Our target is a VWA containing CoxE family protein from Nitrospirota, or possibly one domain of it.

Target sequence: MAPIVPDQTDLESQLGTLLRSGRTAGFSSERFDQCLRLIAQIPSPASQKAWFDLFYEQWTEFARTSDCLQGPLKESFESRLARLRAQIDQQQGRE

Starting nanobody, numbered sequentially along the chain: QVQLVESGGGLVQPGRSLRLSCAASGYSLSYESVAWYRQAPGKQRELVASISRKGKTVYADSVKGRFTISRDNGKNTVYLQMNSLKPEDTAVYYCNVIMKGYWGQGTQVTVSS

Predicted structure:
Amino acid sequence: MAPIVPDQTDLESQLGTLLRSGRTAGFSSERFDQCLRLIAQIPSPASQKAWFDLFYEQWTEFARTSDCLQGPLKESFESRLARLRAQIDQQQGRE
Amino acid sequence: QVQLVESGGGLVQPGRSLRLSCAASGYSLSYESVAWYRQAPGKQRELVASISRKGKTVYADSVKGRFTISRDNGKNTVYLQMNSLKPEDTAVYYCNVIMKGYWGQGTQVTVSS
């Protein structure tokens, strides 16, 4: 059988690695940005929403327990999350 | 070792129901997002449903209103209730721990007259 086209599998594998690192080491600005960029590229709307929800729940756990995530950095993360959520919701609205 | 075992598949007539189970051993599902995927012959594997750690669910449009994903963390098991089955639901169904990429071996569902 021909192999499955790897680009969505590659995206999901990279996301898994980044989220596992975030669970143990937290979310740097770079790791957060990488996760958002990869989620935005997922072509299946259901898969994109599932990965966004996983990322969002993990990030909110990190934000709740991190003493060093404060002020403008936290607001920046929240703004970027809200923008991606709006894009995902708009995509679902068009269907 | 980590194992995910799907069960509950079978051959059923259109309009009937099946309940799939995904039981994990060697690994706790309590803090994980778990998904059901399916793959029919000649088609790409597709996400059917997922459930997050906090119980938030996602469904493919083709199964909304007919399928329900749920979890029982005490039994370390995730379920897929499949109602109003159609021939196009025929596939091998796999459970998957999304972030870790752990996959089961699959359970066959065949919907045919």
């Amino acid at each position: 059988m021909a192999p499955i086209v790897p680009d969505q599998t590659d995206l999901e594998s990279q996301l898994g690695t980044l989220l596992r690192s975030g669970r143990t080491a937290g979310f740097s600005s770079e790791r957060f940005d990488q996760c958002l960029r990869l989620i935005a590229q997922i072509p299946s709307p259901a898969s994109q929403k599932a990965w966004f929800d996983l990322f969002y729940e993990q990030w909110t756990e990190f934000a709740r327990t991190s003493d060093c995530l404060q002020g403008p950095l936290k607001e920046s993360f929240e703004s970027r999350l809200a923008r991606l959520r709006a894009q995902i919701d708009q995509q679902q609205g068009r269907e | 070792q980590v194992q995910l075992v799907e069960s509950g598949g079978g051959l059923v007539q259109p309009g009937r129901s099946l309940r799939l189970s995904c039981a994990a051993s060697g690994y706790s599902l309590s803090y994980e997002s778990v998904a059901w995927y399916r793959q029919a012959p000649g088609k790409q594997r597709e996400l059917v449903a997922s459930i997050s750690r906090k119980g938030k669910t996602v469904y493919a449009d083709s199964v909304k209103g007919r399928f329900t994903i749920s979890r029982d963390n005490g039994k370390n098991t995730v379920y897929l209730q499949m109602n109003s089955l159609k021939p196009e639901d025929t596939a091998v169904y796999y459970c998957n721990v999304i972030m870790k990429g752990y996959w089961g071996q699959g359970t066959q569902v065949t919907v045919s007259s």

Every structure and binding effect we discuss is computed, not measured.

## Mutant 1: E32T, I98P

We begin with binder Glu32, which forms a salt bridge with target Arg23, and binder Ile98, which rests against target Trp51 and Leu54. With E32T and I98P, predicted affinity falls sharply. No reliable pose emerges. Threonine removes the charge and proline constrains CDR3, so either could be responsible.

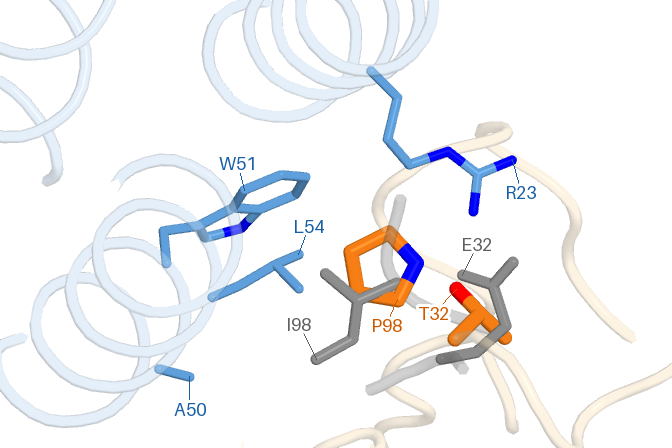
I98P and E32T with target Arg23, Ala50, Trp51 and Leu54, showing old side chains in gray, new ones in orange and target residues in blue. Here and below, any dashes link polar atoms that lie close in one sampled model; the description keeps to bonds found in a majority of the models.

## Mutant 2: S33G, S50A, S52P

Binder Ser33 touches target Leu54, Ser50 grazes target Ala50, and Ser52 hydrogen-bonds to target Glu57. Replacing all three is predicted to be strongly affinity-lowering. The binder cannot be placed with confidence. Proline lacks the hydroxyl for that bond, and both it and glycine may disturb the loops.

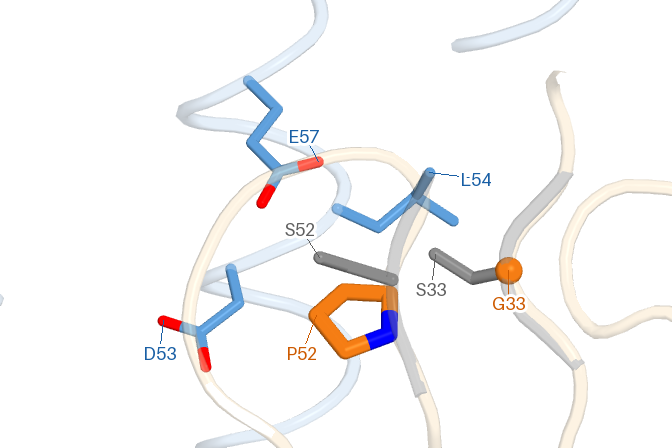
S52P and S33G, laid onto the template's pose, with target Asp53, Leu54 and Glu57.

## Mutant 3: L29I, R53S, M99I

Binder Leu29 has no steady contact, and Arg53 only brushes target Glu57 and Glu61. Binder Met99 lies against target Leu19, Arg20 and Arg23, with a backbone hydrogen bond to Arg20. Judged against the template, the predicted effect is a reduction in binding.

Ile29 and Ser53 make no lasting contact, and Ile99 keeps only the packing on Leu19 and Arg20. Binder Lys54 also loses target Glu57, and binder Lys56 its salt bridge to target Asp53. The loosening is widespread, and we cannot assign it to one mutation.

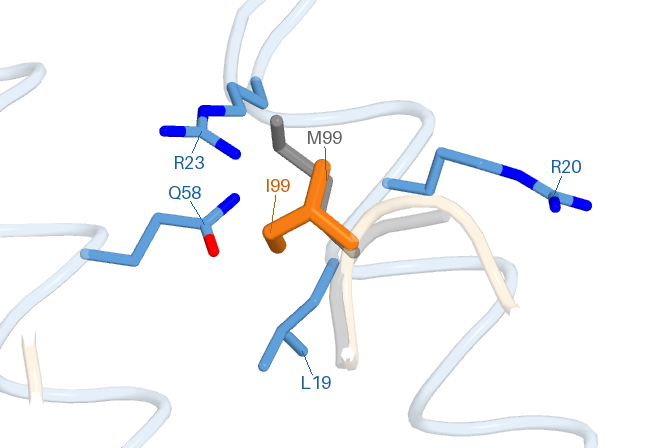
M99I with target Leu19, Arg20, Arg23 and Gln58, the old binder laid onto the new pose.

## Mutant 4: K56T

Binder Lys56 packs against target Asp53 and pairs with its charge, though it also sits near the positive target Arg85. When we substitute threonine, predicted affinity drops steeply. There is no trustworthy pose. Lysine's reach and charge at Asp53 probably outweigh any repulsion from Arg85.

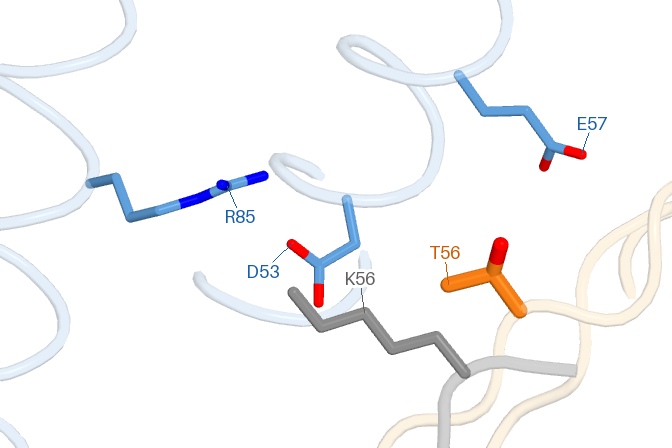
K56T with target Asp53, Glu57 and Arg85.

## Mutant 5: K54L

Binder Lys54, in CDR2, leans on target Glu57. K54L comes out as affinity-enhancing in the prediction and becomes the template. Leucine keeps the packing and adds a backbone hydrogen bond to Glu57, while binder Asp61 is no longer near the like-charged target Glu95. Notice that lysine had no salt bridge to lose. Leucine may simply seat the loop better.

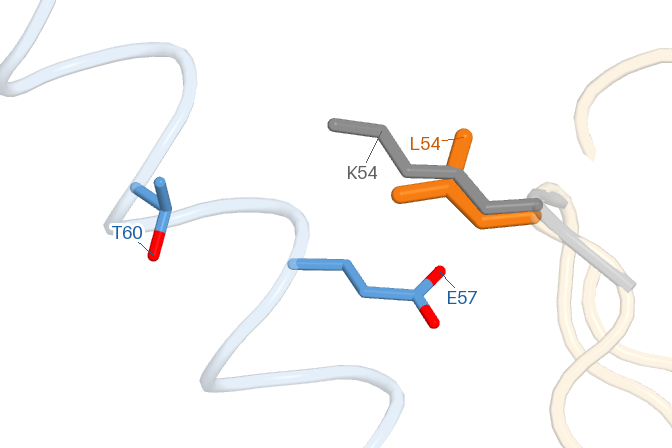
K54L with target Glu57 and Thr60.

## Mutant 6: Y31H, S50H, I98A

Binder Tyr31 has a backbone hydrogen bond to target Arg23, Ser50 skims target Ala50, and Ile98 now packs only against target Trp51. Together these mutations reduce predicted binding.

His31 scarcely reaches Arg23, His50 packs against Ala50, and Ala98 keeps Trp51 while its backbone bonds to target Arg20. Despite new contacts elsewhere, binder Ser33 loses target Leu54, Met99 loses its bond to Arg20, and Lys100 its packing there. The binder seems to shift into a poorer fit.

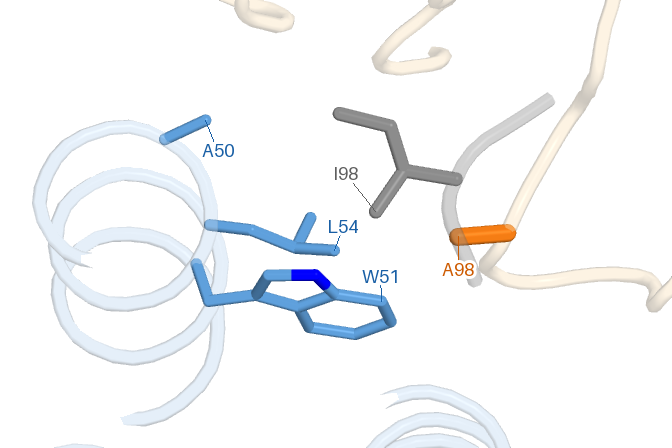
I98A with target Ala50, Trp51 and Leu54.

## Mutant 7: E32D, L54H

Here we shorten binder Glu32, the partner of target Arg23, and replace binder Leu54, which holds target Glu57. Predicted affinity falls a long way. No dependable pose is found. Aspartate retains the charge, so histidine's polar ring is the likelier suspect, but this mutant cannot separate them.

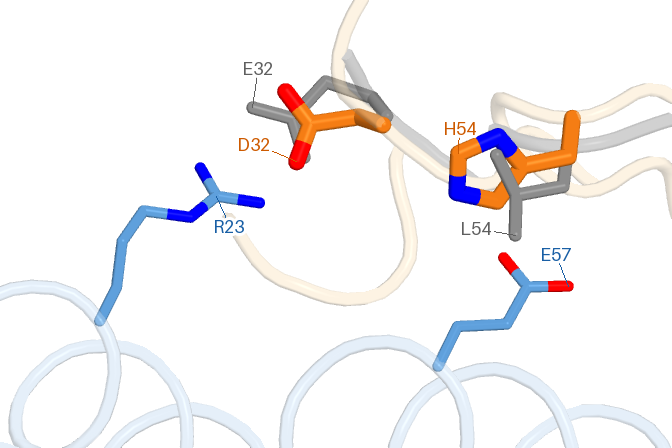
L54H and E32D, laid onto the template's pose, with target Arg23 and Glu57.

## Mutant 8: L54F, I98Y

Aromatic rings now replace binder Leu54, against target Glu57, and binder Ile98, against target Trp51. The mutant is predicted to be heavily affinity-lowering.

Phe54 still touches Glu57 but without the backbone bond, and Tyr98 contacts target Trp51 and Leu54. Other contacts appear, yet binder Ser33 loses target Leu54, and binder Met99 and Lys100 again lose their respective bond and packing at target Arg20. The rings may be too bulky for the template's fit.

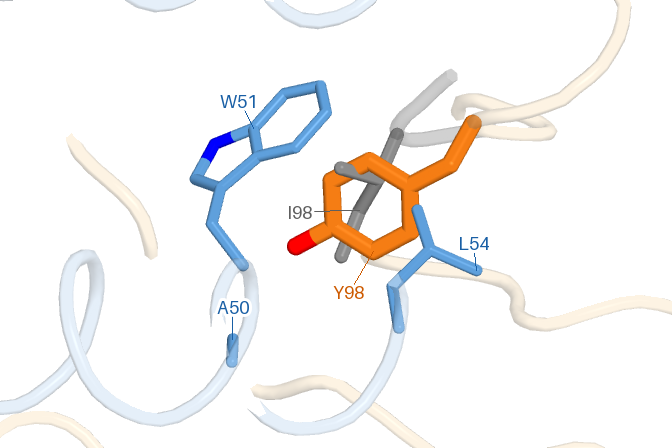
I98Y with target Ala50, Trp51 and Leu54.

## Mutant 9: E32D, S52T, M99I

Binder Glu32 pairs with target Arg23, and Ser52 bonds to target Glu57. Binder Met99 covers target Leu19, Arg20, Arg23 and Leu54, its backbone bonded to Arg20. The predicted effect is an improvement, and all three mutations enter the template.

Asp32 keeps the salt bridge, and Ile99 keeps everything except target Leu54. Thr52 retains the hydrogen bond and adds packing against target Asp53 and Glu57. Its extra methyl is a plausible source of the gain, though untested alone. E32D and M99I both appeared in weaker mutants, so their setting evidently matters.

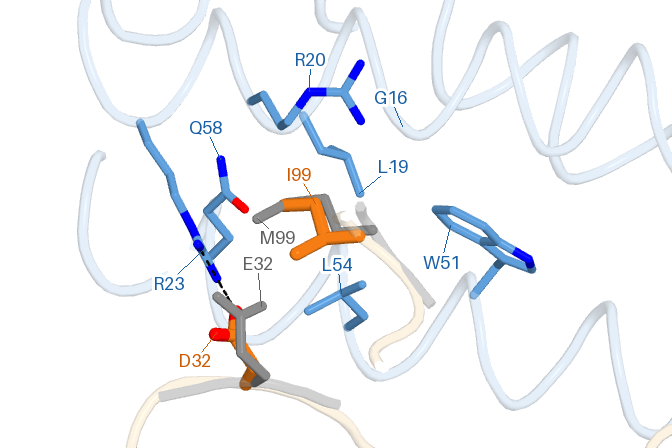
M99I and E32D with target Gly16, Leu19, Arg20, Arg23, Trp51, Leu54 and Gln58.

## Mutant 10: T52Y, R53Y, K56R

Binder Thr52 sits against target Asp53 and Glu57, Arg53 grazes Glu57, and Lys56 forms a salt bridge with Asp53, close to target Lys49. With these three changed, predicted affinity plunges. We get no credible pose. Arginine preserves the charge at 56, so crowding in CDR2, perhaps from Tyr52, is a reasonable guess.

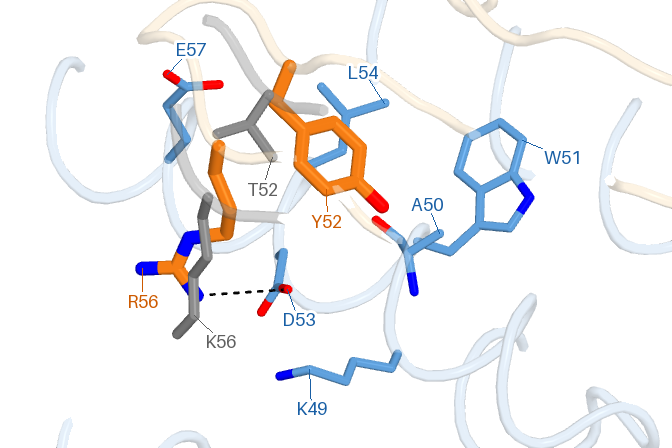
T52Y and K56R with target Lys49, Ala50, Trp51, Asp53, Leu54 and Glu57.

## Mutant 11: Y31R, S33T, I98V

Binder Tyr31 now only brushes target Arg23, Ser33 touches target Leu54, and Ile98 meets target Trp51. This mutant is predicted to be affinity-preserving, and the template stays.

Arg31 bonds to Arg23 through the backbone, and Val98 keeps Trp51. Binder Thr33, Val98 and Ile99 all touch target Leu54. The added contacts bring no clear benefit, and the structure does not tell us why.

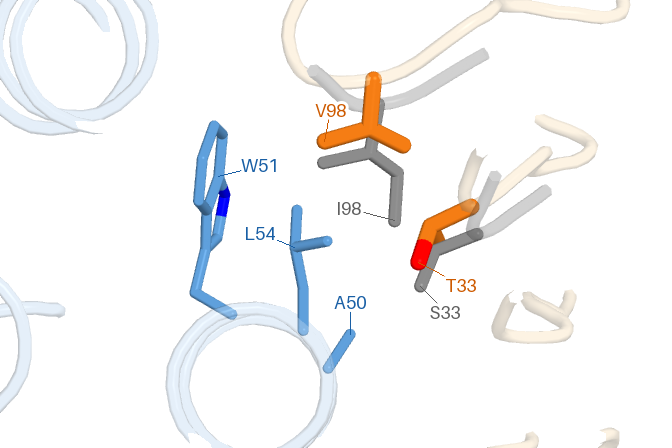
I98V and S33T with target Ala50, Trp51 and Leu54.

## Mutant 12: S33T

Now binder Ser33, against target Leu54, changes by itself. The predicted effect is neutral, so we keep serine. Threonine makes the same contact, suggesting that its methyl fits but adds little.

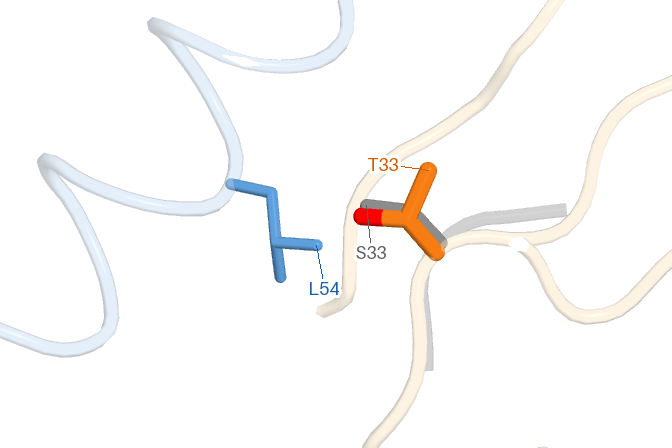
S33T with target Leu54.

## Mutant 13: Y31G

Binder Tyr31 makes only glancing contact with target Arg23. With its side chain removed, predicted affinity holds steady, and the template is unchanged. Glycine grazes Arg23 too. The bonds seen at this position use the backbone, which may explain why the ring is dispensable.

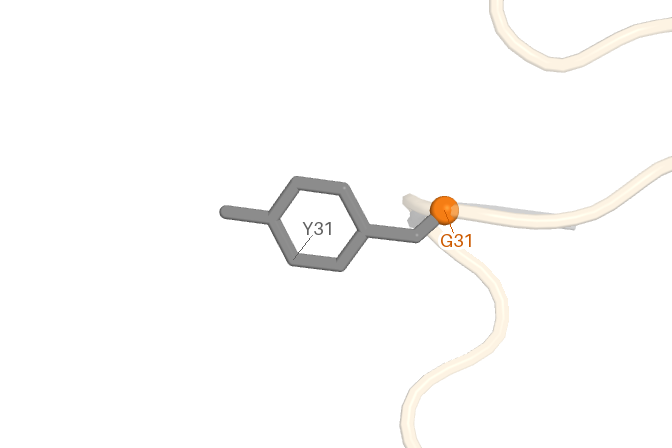
Y31G, with no target residue close enough to be drawn.

## Mutant 14: D32E, L54P

Binder Asp32 pairs with target Arg23, while binder Leu54 packs and bonds against target Glu57. This pair of mutations is predicted to be severely affinity-lowering. The pose is left unresolved. Glutamate made the salt bridge in earlier templates, so suspicion falls on proline, which restricts the backbone and has no amide hydrogen to donate.

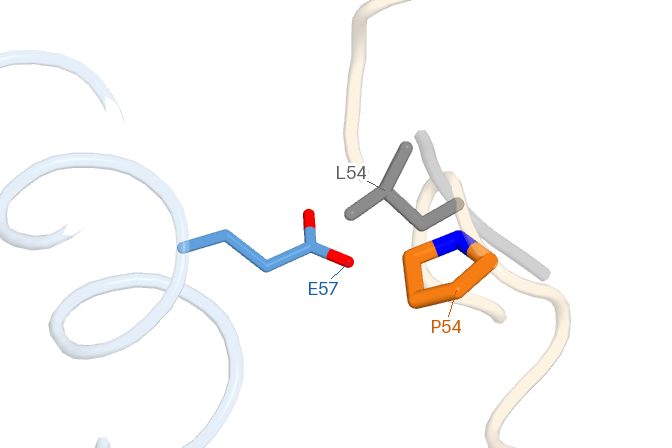
L54P with target Glu57.

## Mutant 15: D32Q, R53H

We again change binder Asp32, the partner of target Arg23, along with binder Arg53, at the edge of target Glu57. The predicted effect is a large reduction, with no convincing pose. Glutamine cannot form the salt bridge, a likely cause, although His53 may contribute.

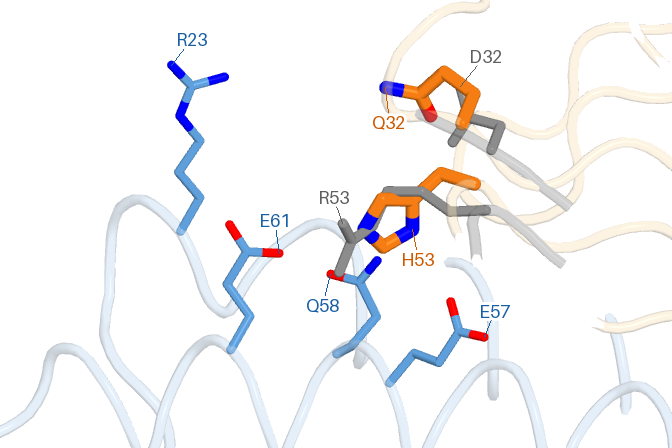
R53H and D32Q with target Arg23, Glu57, Gln58 and Glu61.

## Mutant 16: L54I

Binder Leu54, packed and backbone-bonded to target Glu57, is swapped for its isomer. Predicted affinity falls. Isoleucine keeps the packing but loses the bond. Since both are hydrophobic, shape seems to matter: branching next to the backbone may disfavor the conformation that makes this bond.

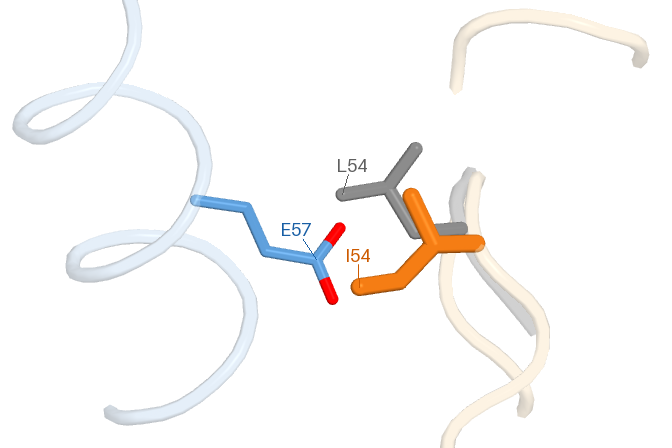
L54I with target Glu57.

## Mutant 17: D32Y, R53V, L54V

Binder Asp32 holds target Arg23, while binder Arg53 skims target Glu57 and binder Leu54 bonds to it. The triple mutant is computed to be strongly affinity-lowering. No pose can be trusted. It combines two suspected liabilities, a neutral residue at 32 and early branching at 54.

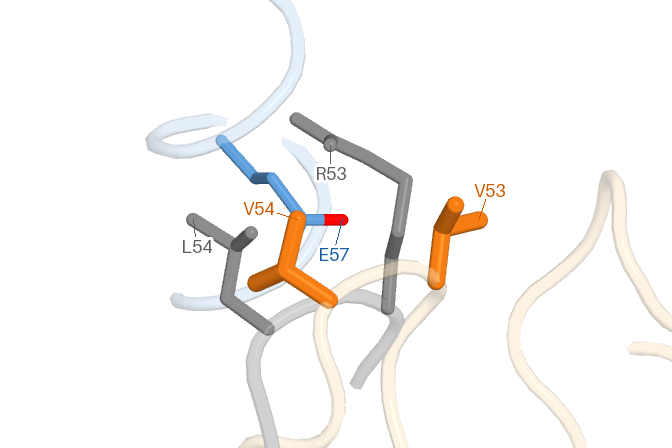
L54V and R53V with target Glu57.

## Mutant 18: I98L, K100Q

Binder Ile98 rests on target Trp51, and Lys100 lightly touches target Arg20 and Arg23. Against the template, predicted binding improves, and we adopt both mutations.

Leu98 packs against target Ala50 as well as Trp51. Gln100 remains peripheral but removes a positive charge beside the arginines. Better packing, less repulsion or both could explain the gain.

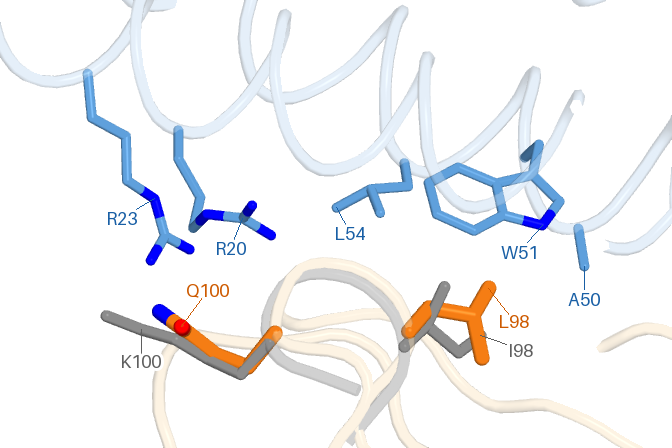
I98L and K100Q with target Arg20, Arg23, Ala50, Trp51 and Leu54.

## What this target wants

The best design carries E32D, S52T, K54L, I98L, M99I and K100Q. It is predicted to bind far better than the start, with a confidently modelled interface.

Final sequence: QVQLVESGGGLVQPGRSLRLSCAASGYSLSYDSVAWYRQAPGKQRELVASITRLGKTVYADSVKGRFTISRDNGKNTVYLQMNSLKPEDTAVYYCNVLIQGYWGQGTQVTVSS

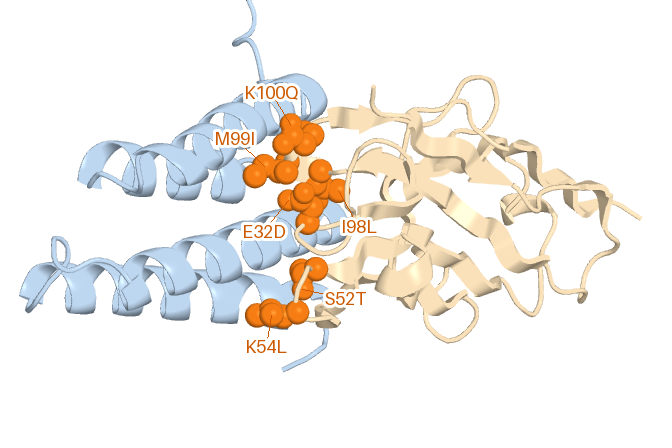
The final complex, with the target pale blue, the binder pale orange and side chains that differ from the start as orange spheres.

On this helical surface, the predictions favor an acid at binder position 32, facing target Arg23, and a small side chain at 33, against target Leu54. In CDR2 they favor a small hydroxyl residue at 52 and leucine at 54, both holding target Glu57, with lysine at 56 against target Asp53. That lysine stays packed in the final model, although its salt bridge is not seen.

In CDR3 they favor medium aliphatic side chains: position 98 against target Ala50 and Trp51, and 99 against target Leu19, Arg20 and Arg23. A neutral residue at 100 may help. Around this core, binder Leu47 touches target Ala46, Val58 covers target Ala46, Lys49 and Ala50, and Lys64 bonds to target Gln92. Position 31 appears tolerant.

The predictions argue against threonine at 56 and isoleucine at 54, each tested alone. Less certainly, because these changes came in combinations, they argue against losing the acid at 32, and against prolines or bulky rings at 52, 54 and 98.